# A helical minibinder against a CotY/CotZ spore coat protein

The target is a CotY/CotZ family spore coat protein from the Bacillaceae, and the sequence used may represent a single domain. Its binding site consists mostly of loops, with contributions from strands and a helical segment.

Target sequence: MGNRERDPLGCICFELEQVLYEQNQISGSEFQYVSNPFGMDTIPLILYHSSNCHKPFKASCFNNDNCLTSMFFRIEHLDLDTCCAVFSLLKPVDMDGCQVDCDDLYTLVKTGCCIKVDLSCIFAFTPLPPKIVNRALPIIEPKC

Starting binder, 63 residues: DEEESIKRLKKKAKKQGFPEKYYPYIIHLFLVQVIFFDDDGDDVDDIIDKTIKKFRKWIQRKN

Folding the sequences together gives this model.
Amino acid sequence: MGNRERDPLGCICFELEQVLYEQNQISGSEFQYVSNPFGMDTIPLILYHSSNCHKPFKASCFNNDNCLTSMFFRIEHLDLDTCCAVFSLLKPVDMDGCQVDCDDLYTLVKTGCCIKVDLSCIFAFTPLPPKIVNRALPIIEPKC
Amino acid sequence: DEEESIKRLKKKAKKQGFPEKYYPYIIHLFLVQVIFFDDDGDDVDDIIDKTIKKFRKWIQRKN
Repeated sequence: MGNRERDPLGCICFELEQVLYEQNQISGSEFQYVSNPFGMDTIPLILYHSSNCHKPFKASCFNNDNCLTSMFFRIEHLDLDTCCAVFSLLKPVDMDGCQVDCDDLYTLVKTGCCIKVDLSCIFAFTPLPPKIVNRALPIIEPKC
Repeated sequence: DEEESIKRLKKKAKKQGFPEKYYPYIIHLFLVQVIFFDDDGDDVDDIIDKTIKKFRKWIQRKN
């Protein structure tokens, strides 16, 4: 039985539903039948707000007494009736674990710090490879 | 194509004297750099060189 319960109002809302679905698939299936799939539970996103289409959307939240600002997001929840989504921020860090811009980016760290976004204000997004999330930092051995 | 780029990166890292224990980190840094800086003409070799330079600077800061 075909299910056309509601026409999507915008392509962004519909496409982000697909991203959320795919993200959930890589998270669930990898734990059941494959060996340890490090960092494969997140499809990172860059979002573009309609009012500033030339720059990635940046958001801020407080995490551990610090204000975290980032342009990298993980979709956590989507309400198709309202086209509002909950995103958590991903912290871009260098090889020392210090927050950086894209130039020195080594990995994205999951933070669990969430914002809610009206997707009618988002005109585009760029998915990034899941492998860049939660990668182990390099360690210099304490002695030779 | 990605495999070829990684092979070239490893060859340059070996030539620069990096221990093999660092290769997974150098490779990951390279892949991230490709995602964000692949819009120049001959990007792959330049990105390889930038990656190795960034990793050498990081090692120098830790020593």

Initially, binder helix 2 lies across target L105, Y106, I132 and P138, while helix 3 meets target M95 and the acidic D96, D103 and D104. Below, residues numbered up to 63 belong to the binder, and higher numbers to the target. All structures and binding effects are computed from modelled interfaces, not measured. Each candidate is built from, and compared with, the best design so far.

## The middle of helix 2 and the flank of helix 3

With H28P+Q33R, the binder is expected to bind far less tightly. Binder H28 originally hydrogen-bonds to the backbone of target Y106 and rests against Y106, I132 and R135, while Q33 bonds to the target D103 backbone. The candidate has no reliable modelled placement. Proline can distort a helix and cannot donate a hydrogen bond, making it the likelier cause, although the pair does not separate the effects.

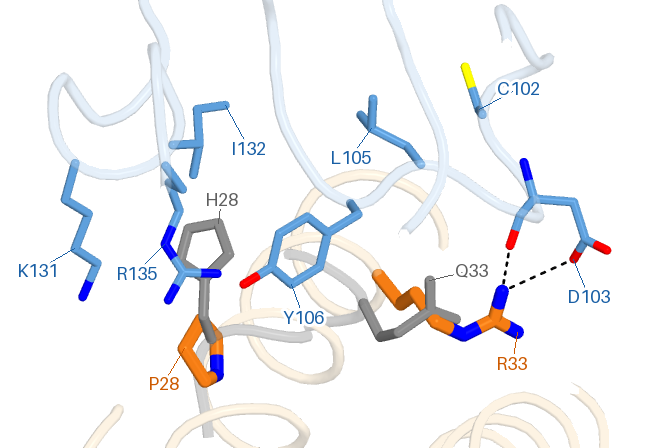
H28P+Q33R near target D103, Y106, I132 and R135, with old side chains gray, new ones orange and target residues blue. The close-ups each come from a single predicted structure, whose polar contacts are dashed; the text follows the consensus of the predictions, so the two can differ.

If edited by V32T, the binder is predicted to bind about as strongly. Valine touches target L105 and I132. The similarly shaped threonine keeps L105 and hydrogen-bonds to R135 and the Y106 backbone, while binder H28 loses its own bond to that backbone and bonds to the Y106 side chain. Gains and losses appear to cancel.

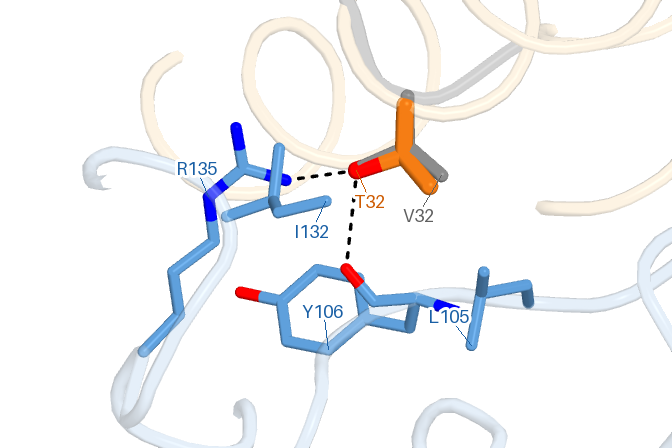
V32T with target L105, Y106, I132 and R135.

Bearing K53R, the binder has essentially unchanged predicted affinity. Neither side chain at this helix 3 position makes a lasting target contact, and the charge is conserved.

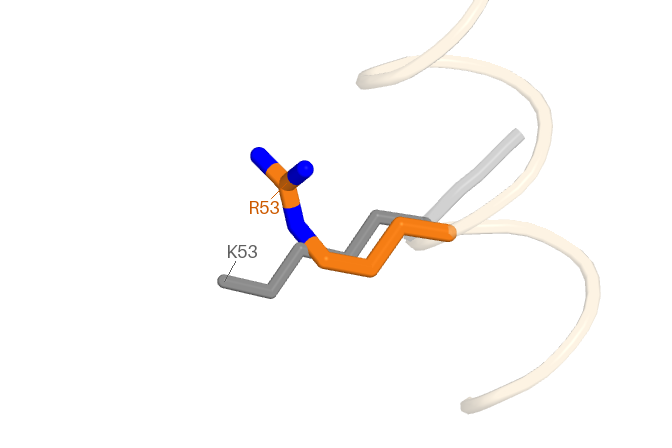
K53R, with no target residue close enough to be drawn.

## Helix 2 and the target's R135–P138 loop

With Y25F+L31I in place, the modelled binder plausibly binds about as well. F25 retains the tyrosine's contacts with target L137 and P138 and adds A136, suggesting that the hydroxyl is dispensable. I31 sits against target K131, which leucine only grazes.

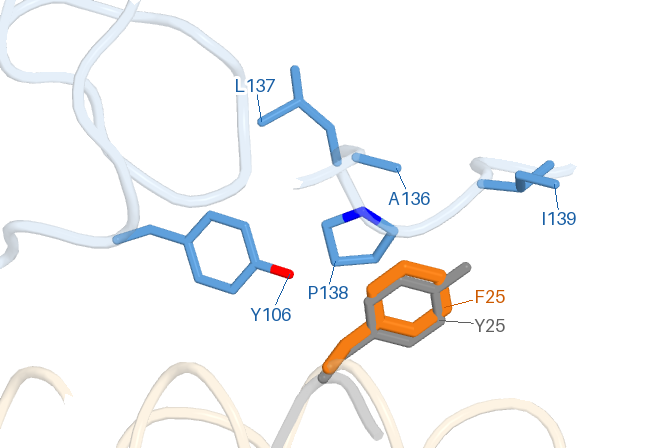
Y25F with target Y106 and A136 through I139.

Under Y25R, the predicted interaction is strongly disfavoured. Arginine leaves target L137 and P138 for I140, and binder W58 also loses P138. Binder K62 gains a salt bridge to target E141, but K54 loses one to D103. A flexible, charged side chain seems a poor replacement for a ring on this nonpolar patch.

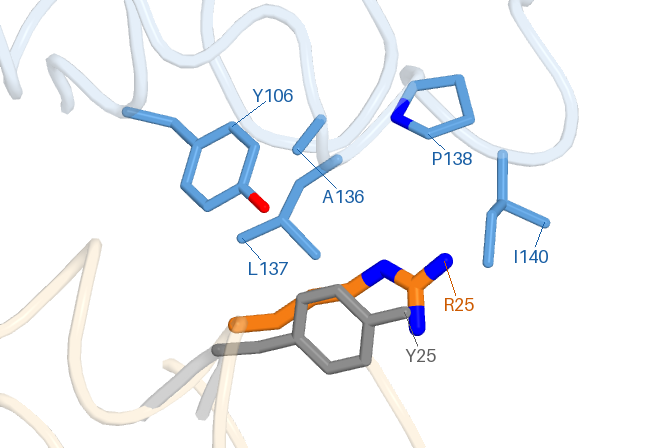
Y25R with target Y106, L137, P138 and I140.

With H28I, the binder is expected to bind much less tightly, and no dependable complex emerges. Isoleucine cannot reproduce histidine's hydrogen bond to the target Y106 backbone, and its branched shape may fit poorly beside R135. This single substitution shows that position 28 is sensitive even without proline.

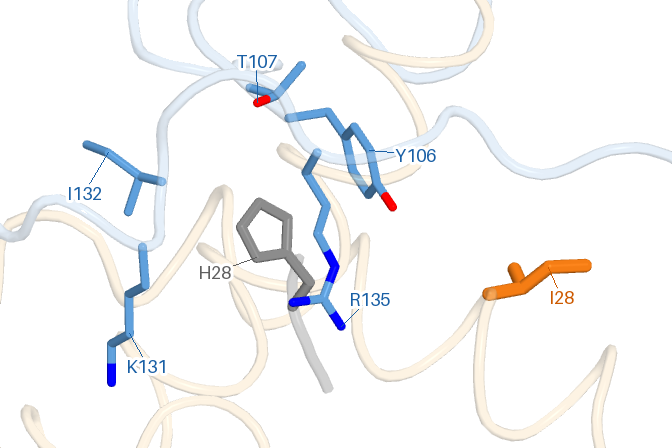
H28I laid onto the earlier design's pose, with target Y106, I132 and R135.

Edited by E2R+P24S+F37A, the binder is predicted to bind about as strongly. In helix 1, R2 replaces a salt bridge to target K131 with a nearby like charge, and A37 gives up phenylalanine's contacts with target C102 and D103. Position 24, previously without steady contacts, now hydrogen-bonds to target R135. Either the lost contacts matter little or the new ones compensate.

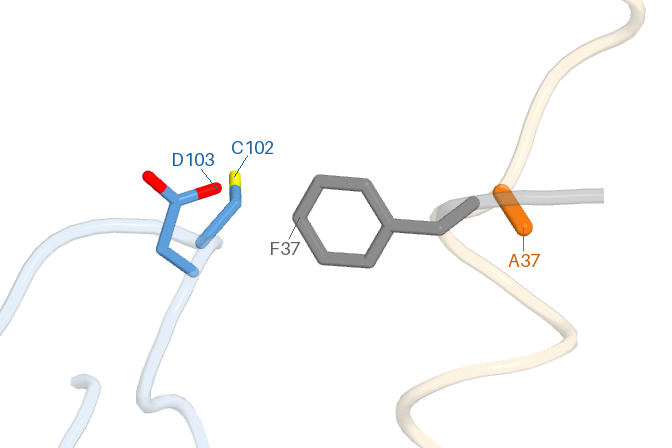
F37A with target C102 and D103.

## The end of helix 3 and the face over target M95

Bearing K62W, the binder binds more strongly in the prediction and becomes the best design so far. Lysine forms a salt bridge with target D96 and touches I140. Tryptophan hydrogen-bonds to D96 and lies against D96, I139 and K143. Binder W58 shifts from target I140 to I139, Y22 gains P138, and Y25 gains Y106. The ring probably helps by covering more surface while retaining a hydrogen-bond donor.

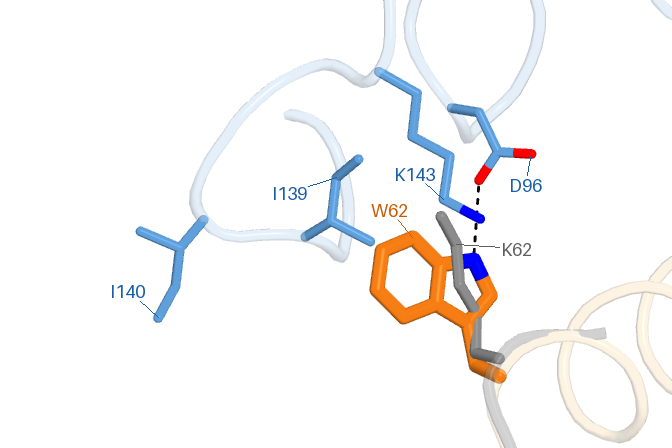
K62W with target D96, I139, I140 and K143.

With Y22I+L29I in place, the binder is predicted to bind less well. I22 loses tyrosine's contact with target P138, while I29 touches target M95 and Y106 as leucine does. Binder Y25 also loses target L137, and the E2 salt bridge disappears. Two β-branched residues may alter how helix 2 sits, but neither is isolated here.

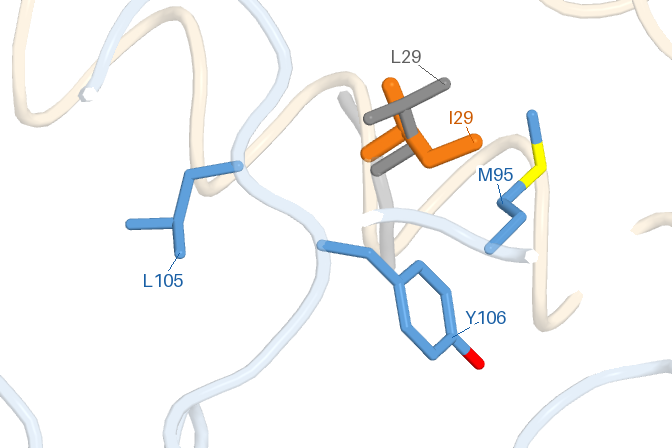
L29I with target M95, L105 and Y106.

Under I35M+K54N, the modelled interaction is disfavoured. M35 keeps target P129 and adds I132. However, K54 has salt bridges to target D103 and D104 and a bond to the D103 backbone, whereas N54 only hydrogen-bonds to D104. Removing a positive charge beside these aspartates is a plausible cause, although methionine may contribute.

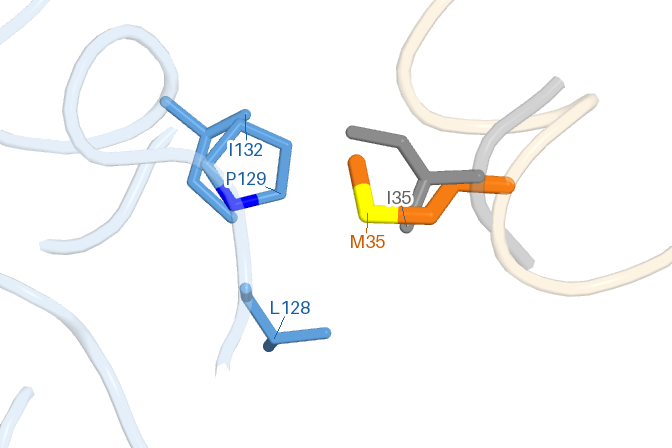
I35M with target L128, P129 and I132.

With Y22F, the binder is expected to bind about as tightly. The contact with target P138 disappears without evident cost, so its loss alone is unlikely to explain the Y22I+L29I result.

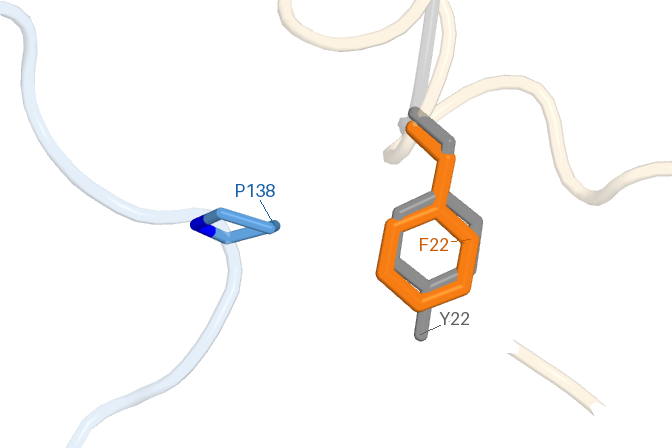
Y22F with target P138.

If edited by L29F+R61Q, the binder is predicted to bind more strongly, and both substitutions are carried forward. F29 keeps target M95 and Y106 and extends to D104 and L105. Q61 replaces arginine's salt bridge to target D96 with a hydrogen bond, and binder E2 loses its bridge to K131. Fuller packing by the ring is the likelier source of the gain, though the two are tested together.

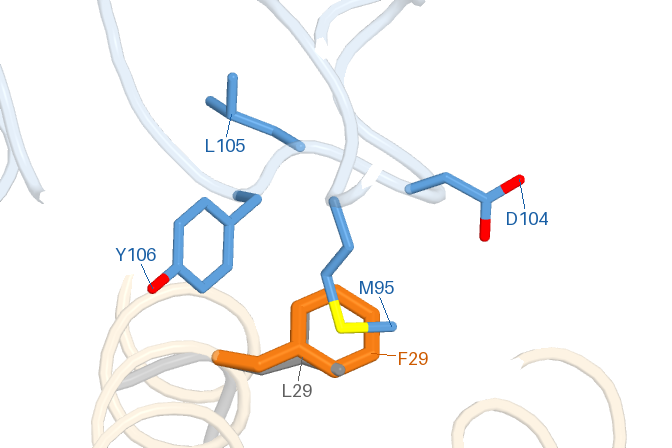
L29F with target M95, D104, L105 and Y106.

## Along the target's C102–Y106 segment

Bearing H28D+F36L, the binder has lower predicted affinity. D28 forms a salt bridge with target R135 but lacks histidine's bond to the Y106 backbone. L36 retains target C102 and L105 but no longer reaches F72 or L128. Binder F29 also loses target M95. Either substitution could be responsible, and the added charge pairing, including binder K50 with target D103, does not compensate.

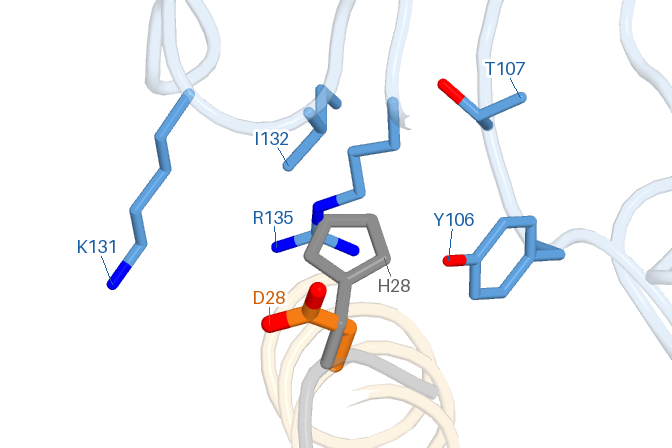
H28D with target Y106, I132 and R135.

With Y25F+Q33R+W62H in place, the binder is predicted to bind better, and this becomes the best design so far. F25 preserves the tyrosine's contacts. R33 keeps the bond to the target D103 backbone and adds a salt bridge to that residue. H62 gives up target I139 but hydrogen-bonds to both D96 and K143. Binder K54 and Q61 lose hydrogen bonds to D103 and D96, respectively. The new polar contacts may explain the gain, but no single substitution can be credited. Arginine's acceptance here further implicates proline in H28P+Q33R.

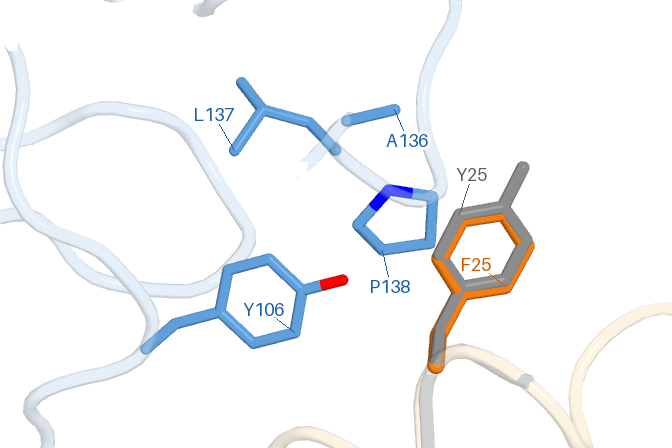
Y25F with target Y106, A136, L137 and P138.

Under F29L, the computed interaction is disfavoured. Restoring leucine keeps target M95 and Y106 but loses D104 and L105, and binder F25 loses Y106. This reversal isolates the benefit of F29, which apparently fills space that leucine leaves open.

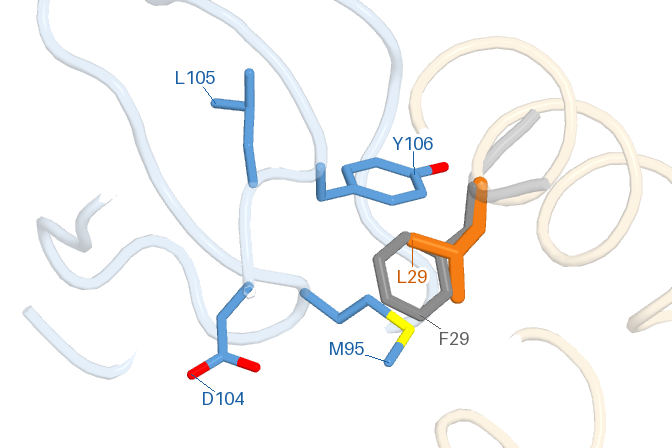
F29L with target M95, D104, L105 and Y106.

## The contact face and its rim at target K131

With F25I+F29I+H62L, the binder is expected to bind less tightly. I25 retains only target P138, I29 loses D104 and L105, and L62 merely brushes I139, without histidine's hydrogen bonds. Binder F55 also loses target M95. The shares are unresolved, but hydrophobicity alone appears insufficient to replace these rings.

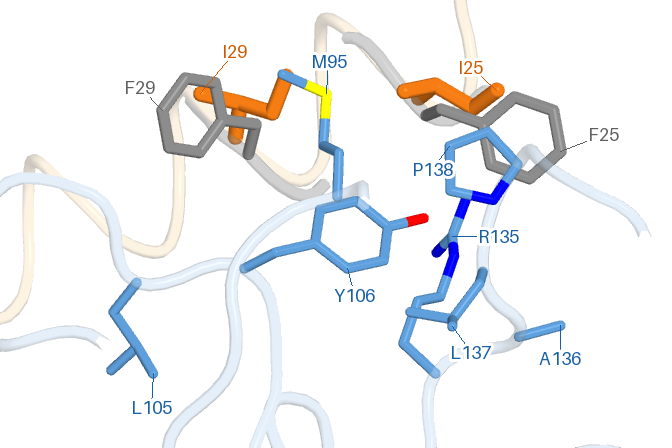
F25I+F29I with target M95, L105, Y106 and R135 through P138.

Edited by V32K+H62N, the binder is predicted to bind far less strongly, and its position on the target is uncertain. Lysine introduces a long, charged side chain where valine fits against target L105 and I132, near the positive R135. This seems more disruptive than asparagine replacing the histidine that bonds to target D96 and K143, but that remains an inference.

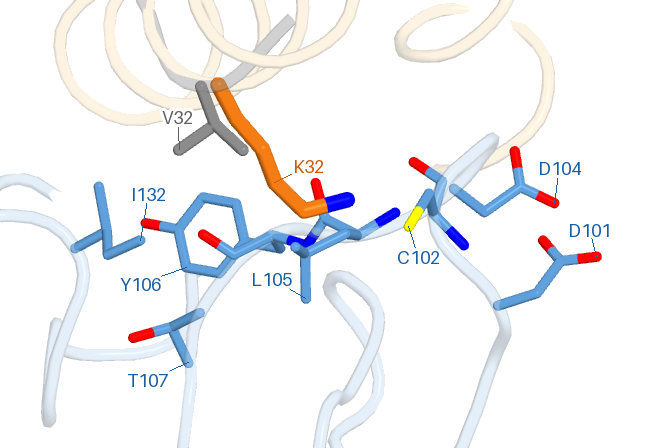
V32K laid onto the earlier design's pose, with target L105, Y106 and I132.

Bearing L31R, the binder shows about the same predicted affinity and is not carried forward. Leucine scarcely meets target K131, and arginine brings a like charge close to it. Solvent probably screens the repulsion at this rim position.

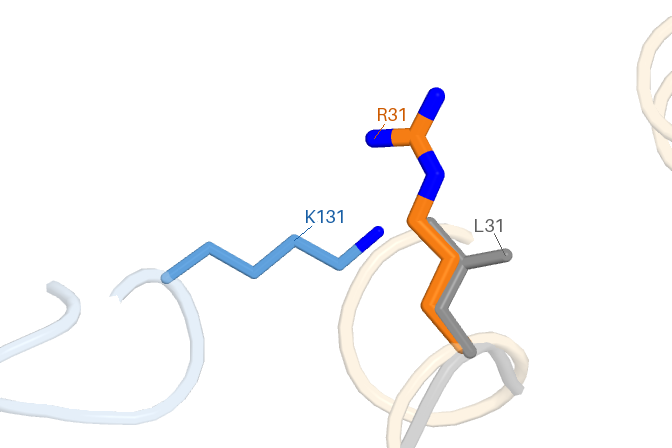
L31R with target K131.

## What the target wants from a binder

The best design overall carries Y25F+L29F+Q33R+R61Q+K62H relative to the start. It is predicted to bind far better, with a confidently modelled interface.

Final binder: DEEESIKRLKKKAKKQGFPEKYYPFIIHFFLVRVIFFDDDGDDVDDIIDKTIKKFRKWIQQHN

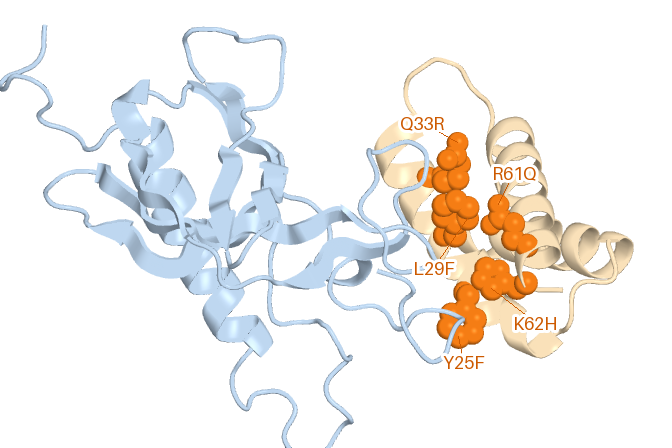
The final complex, with the target pale blue, the binder pale orange and side chains that differ from the start as orange spheres.

The predictions favor a helix 2 face built around rings: phenylalanine or tyrosine at binder position 25 over target A136–P138, histidine at 28 to bond with the Y106 backbone, and phenylalanine at 29 across M95 and D104–Y106. Position 32 suits a compact valine or threonine beside target L105. Binder F36 reaches target F72 and L128, although its contribution is not isolated.

Around this face, the predictions favor positive residues at 33 and 54 beside target D103 and D104, on evidence from combined substitutions. Position 62 suits a hydrogen-bonding ring, tryptophan or histidine, between target D96 and K143. Binder F55 and W58 cover target M95 but are never varied. Positions 31 and 53 tolerate the changes tried, and 22 accepts phenylalanine.

The models argue against arginine at 25, isoleucine at 28 and leucine in place of F29. Less directly, they disfavor proline or aspartate at 28, lysine at 32 and aliphatic replacements for the other interface rings at 25, 36 and 62.